# Mutating a minibinder against an HTH arsR-type domain-containing protein

Our target, an HTH arsR-type domain-containing protein: MVQKRDNMELGIVGLLLKADNHVRGIAKKLDESHSTVLRKLNSLTKENVVDSRREGKNKIFFLKDNFFSRSYILQAELHKLAKLLRRHPELGVIFEEILKKTDEGLIVLFGSYAKGLAKKGSDIDIYIETKSRNIKKIIEGIHSKINVKIGTFDVKSPLIKEIIKDHVIIRGIEVFYEKQILE

Our starting design, a minibinder of 69 residues: MTAAEMLAAENEILALLSQGRIEEARAAFVRLWRALHGNDGGEDSEEEREEEDDRWEIVVEFHRRRRRQ

Computed backbone of the complex, before any changes:
Amino acid sequence: MVQKRDNMELGIVGLLLKADNHVRGIAKKLDESHSTVLRKLNSLTKENVVDSRREGKNKIFFLKDNFFSRSYILQAELHKLAKLLRRHPELGVIFEEILKKTDEGLIVLFGSYAKGLAKKGSDIDIYIETKSRNIKKIIEGIHSKINVKIGTFDVKSPLIKEIIKDHVIIRGIEVFYEKQILE
Amino acid sequence: MTAAEMLAAENEILALLSQGRIEEARAAFVRLWRALHGNDGGEDSEEEREEEDDRWEIVVEFHRRRRRQ
Repeated sequence: MVQKRDNMELGIVGLLLKADNHVRGIAKKLDESHSTVLRKLNSLTKENVVDSRREGKNKIFFLKDNFFSRSYILQAELHKLAKLLRRHPELGVIFEEILKKTDEGLIVLFGSYAKGLAKKGSDIDIYIETKSRNIKKIIEGIHSKINVKIGTFDVKSPLIKEIIKDHVIIRGIEVFYEKQILE
Repeated sequence: MTAAEMLAAENEILALLSQGRIEEARAAFVRLWRALHGNDGGEDSEEEREEEDDRWEIVVEFHRRRRRQ
């Protein structure tokens, strides 16, 4: 790790990037104890990374939008990539080749691999922010399972909404979040 | 296992494949896979072995296509 960060803290941040949640929901998704997750959420609150609100009787945690949370968000996205590559080491050589074959600034894994649902025969779904059909052809040539989607990062489109919801960023974490702000 | 160790293991697998040492490359891939997924030895299922083989085949196709370029 570049900084000493608790992997559970980054997992919590990753979940809160997808949706606000209460301690029980976070603990279930991480397969961790309620008390452990609450302790980590309290630590993140003291560091000004998360905050909470009440919805009925539930205390709902969410990520703050400030300079303190920015580093945790970038680390959480990198943690997702590291976790994916540990689960699917065969993707490491493929991603390395993708990065060699194109300089496009935003490259994102989505679909079953990003959701943790990949099975025998699953496609490797890659989004590249480009208009170049040539880049699509080059990248799909790396492996028969690679399926490339190209196009403008339009937050209103069903494809981009799916990608925002479930993704692993290969290149362009800051670009990914900047484009969501401008929309 | 560190990111550097993972990269070195993957490069070893590809190097063995390039030398035609298929069984050694497969053994190296299995070691990497088990190091990453918990090598508890007594818990192997038919599904886990099938998944290993499926992932190995992804690496083999990658290598084959890379050589033809």

Let's look at the site. The binder's first two helices lie against the target's stretch from L85 to V93. Its third helix crosses the target's E90 and reaches toward E97, K120 and the segment from G141 to K145. Nothing here comes from an experiment: every structure and every effect on binding is a computed prediction.

## 1. R66->K

With R66->K, predicted affinity falls sharply. The binder's R66, on the third helix, sits near another positive charge, the target's K100. Lysine keeps that charge, yet the variant cannot be placed reliably on the target. The contacts don't explain so large a loss, and we keep arginine.

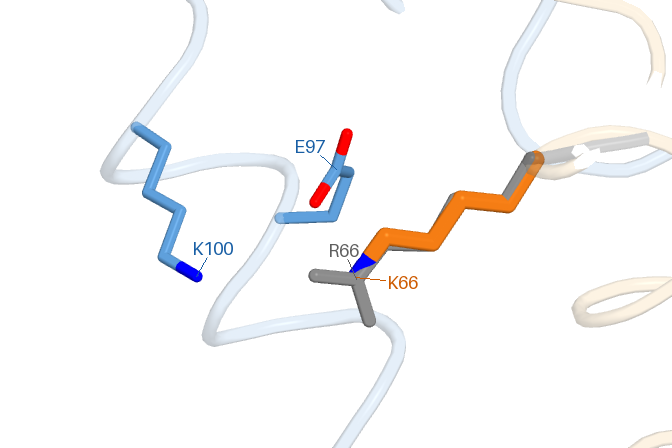
R66->K near the target's E97 and K100, with the old side chain in gray, the new one in orange and target residues in blue. Here and below, any dashes link polar atoms that lie close in one sampled model; the text counts only contacts that most of the models share.

## 2. L14->Y

L14->Y is predicted to impair binding severely. Leucine, on the first helix, rests against the target's V93, a natural pairing of nonpolar side chains. With tyrosine, the model finds no convincing bound arrangement. Perhaps the large, polar-tipped ring fits poorly here. Leucine stays.

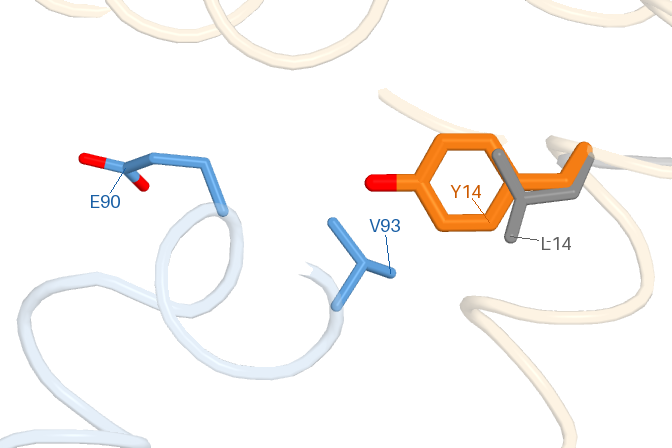
L14->Y beside the target's E90 and V93, with the variant laid onto the earlier design's pose.

## 3. E10->L

The modelled interaction gets stronger with E10->L. Both residues lean on the target's V93 from the first helix, but leucine offers hydrocarbon where glutamate brought a charge, which probably suits valine better. Nearby, the binder's M6 gains contact with the target's P89, while the binder's L32 loses it. This becomes the best design so far.

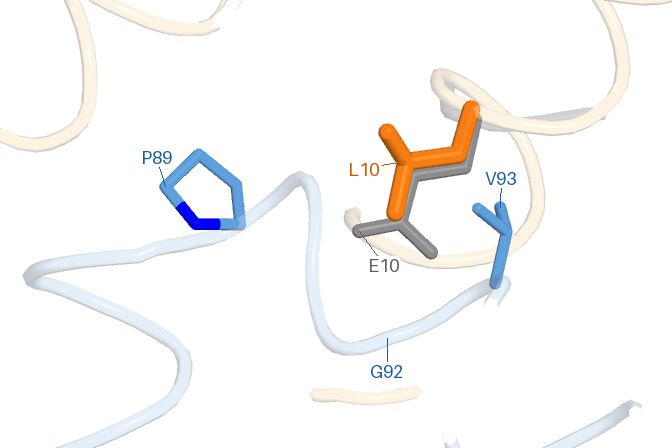
E10->L facing the target's P89, G92 and V93.

## 4. R55->K

Next comes R55->K, and predicted affinity rises. On the third helix, arginine lies against the target's E90, forms a salt bridge with it and hydrogen-bonds to H88. Lysine preserves all of that and also bonds to the target's Y113. Its compact charged tip may fit more easily among these polar groups. We carry K55 forward.

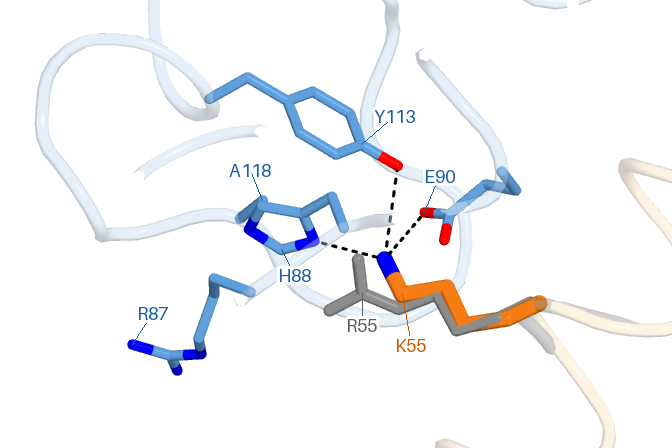
R55->K among the target's R87, H88, E90 and Y113.

## 5. L10->H

For L10->H, the predicted effect is negative. In the best design so far, leucine covers the target's P89 and V93. Histidine still touches V93, but trades the nonpolar contact with P89 for a hydrogen bond to its backbone. Recall that glutamate also fared worse than leucine: this patch seems to prefer a hydrophobic partner. We keep L10.

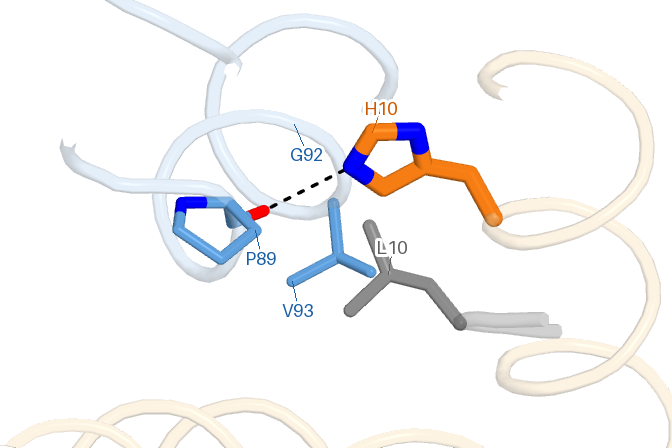
L10->H next to the target's P89, G92 and V93.

## 6. V59->I

The modelled interface improves with V59->I. Either side chain sits against the target's E90, and isoleucine's extra carbon may fit more snugly along the glutamate's hydrocarbon stem. Backbone hydrogen bonds shift too: the binder's L36 gains one with the target's R86, and K55 gains one with R87 as H37 loses its own. I59 joins the best design so far.

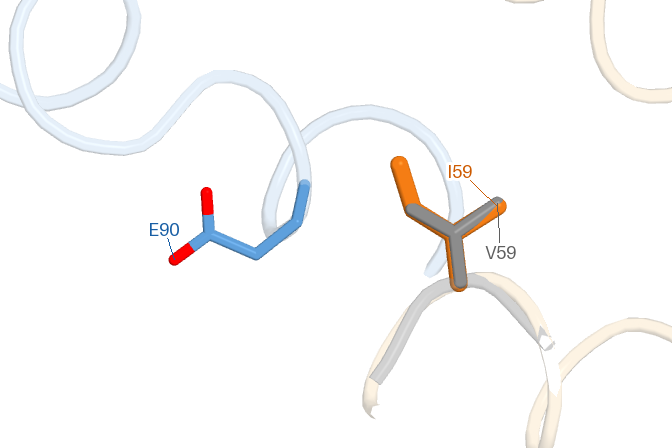
V59->I against the target's E90.

## 7. I59->L + F62->Y

Together, I59->L + F62->Y make the modelled interaction weaker. Leucine still meets the target's E90. The binder's F62 lies among the target's V93, I94, E97 and I142, and tyrosine gives up I94 while hydrogen-bonding to E97. A hydroxyl may be costly in this largely nonpolar spot, or leucine's branching may fit less well. We can't separate the two, and we keep neither.

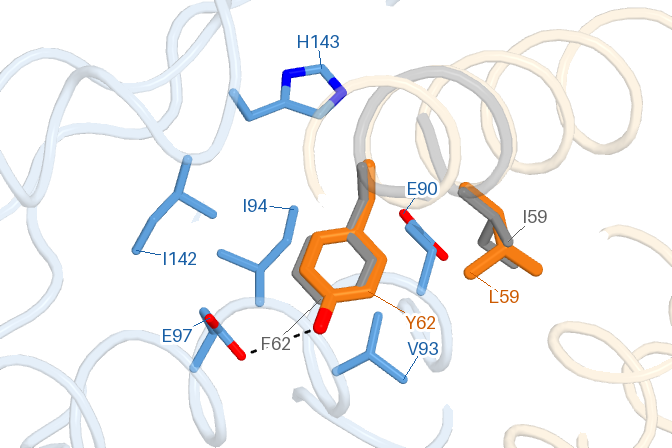
I59->L + F62->Y with the target's E90, V93, I94, E97 and I142.

## 8. G42->A

G42->A leaves predicted affinity essentially unchanged. This position is in a binder loop, where neither glycine nor alanine makes lasting contact with the target, so the added methyl has no partner across the interface. Glycine remains.

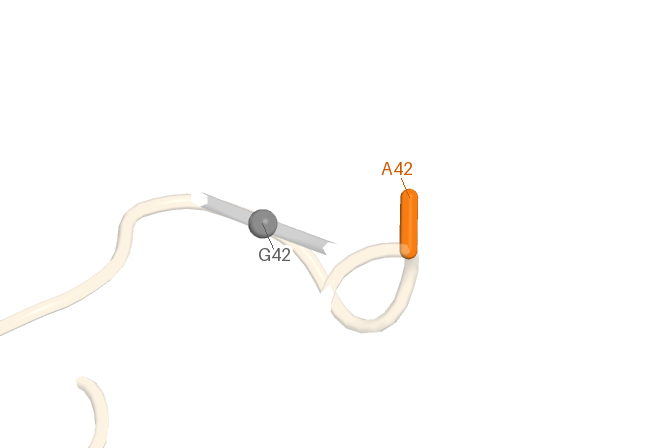
G42->A, with the old binder laid onto the new pose and no target residue near enough to draw.

## 9. K55->I + I58->M

With K55->I + I58->M, the modelled interface deteriorates badly. Beforehand, K55 holds the salt bridge to the target's E90 and bonds to H88 and the R87 backbone, while I58 nestles against E90, H143 and K145. Afterward, no dependable binding geometry emerges. Isoleucine cannot replace lysine's polar bonds, which makes that mutation a plausible cause, though methionine may contribute. Both are dropped.

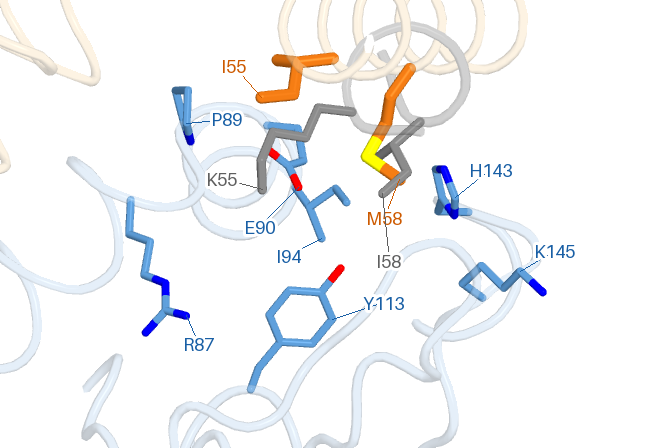
K55->I + I58->M near the target's R87, E90, Y113, H143 and K145.

## 10. R66->Q

The predicted effect of R66->Q is about neutral. Arginine now only grazes the target's E97, whereas glutamine hydrogen-bonds to it. Elsewhere, the binder's W33 picks up the target's R87, and Q69 loses its bond to K101. Positive charge therefore seems dispensable here, so charge alone doesn't account for the lysine result in trial 1. We stay with R66.

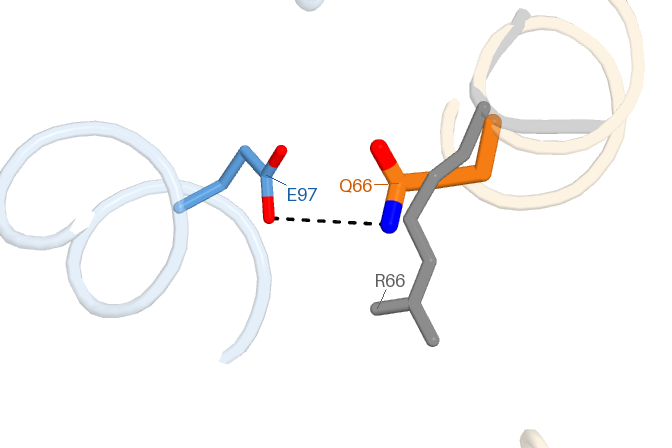
R66->Q beside the target's E97.

## 11. L14->R + D54->F

Predicted affinity falls a long way with L14->R + D54->F. Arginine still touches the target's V93, but brings a charge to a nonpolar surface. On the third helix, phenylalanine contacts the target's K119 as well as K120, while removing a negative charge beside those lysines. The binder also loses its L36 bond to R86, its I58 contact with K145 and its Q69 bond to K101. Either mutation could be responsible, and neither is kept.

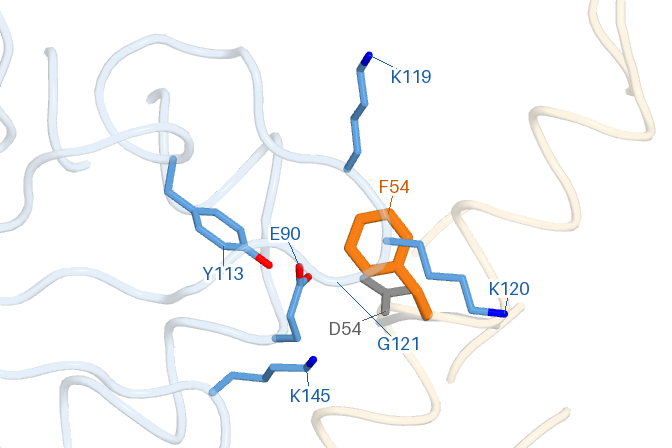
D54->F near the target's Y113, K119, K120 and K145.

## 12. H37->D + I58->L

H37->D + I58->L make little difference to the modelled interaction. Histidine, on the second helix, bonds to the target's R86 backbone and touches R87; aspartate lets go of both, although the binder's W33 now reaches R87. Leucine at 58 retains the target's E90 and H143 and exchanges K145 for I94. Both mutations may be harmless, or their effects may cancel. The best design so far stands.

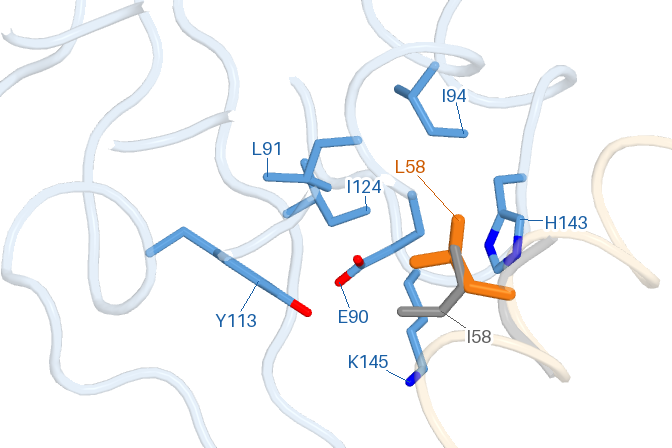
I58->L among the target's E90, I94, H143 and K145.

## 13. D54->S + W56->F

D54->S + W56->F are predicted to improve binding. Aspartate rests on the target's K120, which serine merely brushes, and neither aromatic residue at 56 holds steady contact with the target. The binder's H37 and I58 also lose their contacts with R87 and K145, respectively. So the contacts don't explain the gain, and we can't credit either mutation alone. Both go forward.

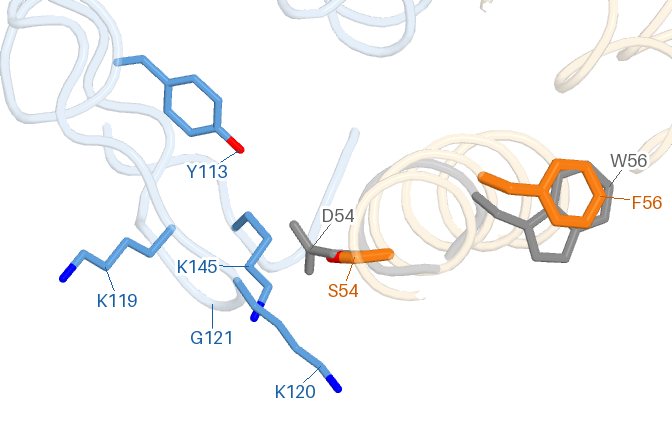
D54->S + W56->F near the target's Y113, K119, K120 and K145.

## 14. I58->S

When we try I58->S, the modelled interaction gets weaker. Isoleucine fits against the target's E90 and H143, with a backbone hydrogen bond to H143. Serine keeps that bond and the E90 contact, but replaces the close fit against H143 with another hydrogen bond. The lost nonpolar bulk probably matters more than the new bond. I58 stays.

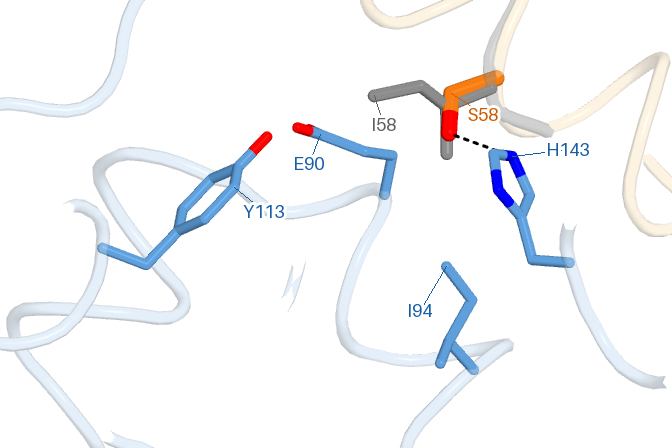
I58->S with the target's E90, I94, Y113 and H143.

## 15. I58->V

Predicted affinity holds about level with I58->V. Valine is a carbon shorter, yet preserves the contacts with the target's E90 and H143, including the backbone bond. Set beside serine, this suggests that a branched nonpolar side chain matters more than its exact length. With no clear gain, we retain isoleucine.

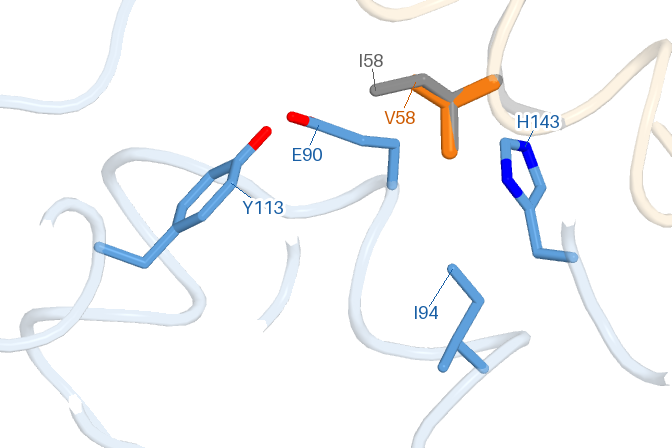
I58->V alongside the target's E90, I94, Y113 and H143.

## 16. L36->F

L36->F has a negative predicted effect. Leucine, on the second helix, lies against the target's R86 and P89 and makes a backbone hydrogen bond with R86. Phenylalanine touches the same residues but loses the bond, and the binder's L14 slips off V93. The bulkier ring may nudge the binder out of position. We keep leucine.

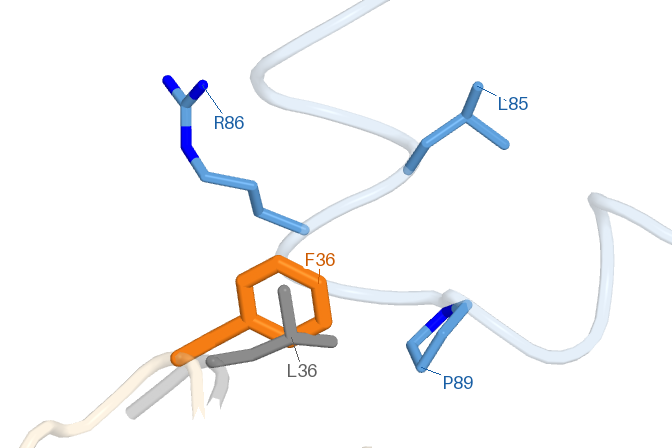
L36->F facing the target's L85, R86 and P89.

## The final design

The best design overall comes from trial 13 and carries E10->L + D54->S + R55->K + W56->F + V59->I. It is predicted to bind far better than the starting design, and its interface is modelled with confidence.

Here is its sequence: MTAAEMLAALNEILALLSQGRIEEARAAFVRLWRALHGNDGGEDSEEEREEEDSKFEIIVEFHRRRRRQ

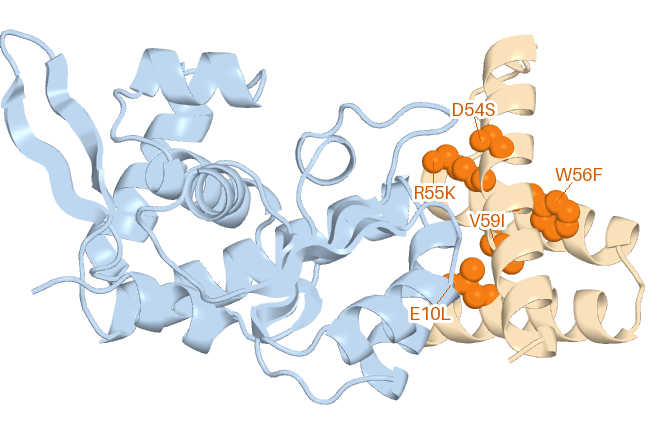
The whole final complex, with the target in pale blue, the binder in pale orange and the side chains that differ from the start as orange spheres.

## What this target wants

First, the predictions favor nonpolar cover for the target's P89 and V93. Leucines at binder positions 10, 14 and 36 supply it, along with M6, F29, W33 and F62.

Second, around the target's E90, they favor lysine at 55 for a salt bridge and hydrogen bonds, isoleucine at 59, and a branched hydrophobic residue such as isoleucine or valine at 58. S54 with F56 is favored as a pair. The binder's E61, R65 and Q69 add hydrogen bonds to the target's S144, G141 and K101, though no trial tests them.

Finally, the predictions argue against glutamate or histidine at 10, tyrosine at 14, phenylalanine at 36, serine at 58 and lysine at 66. They also disfavor the pairs L14->R + D54->F, K55->I + I58->M and I59->L + F62->Y. Against this target, a new hydrogen bond is not predicted to make up for lost nonpolar contact.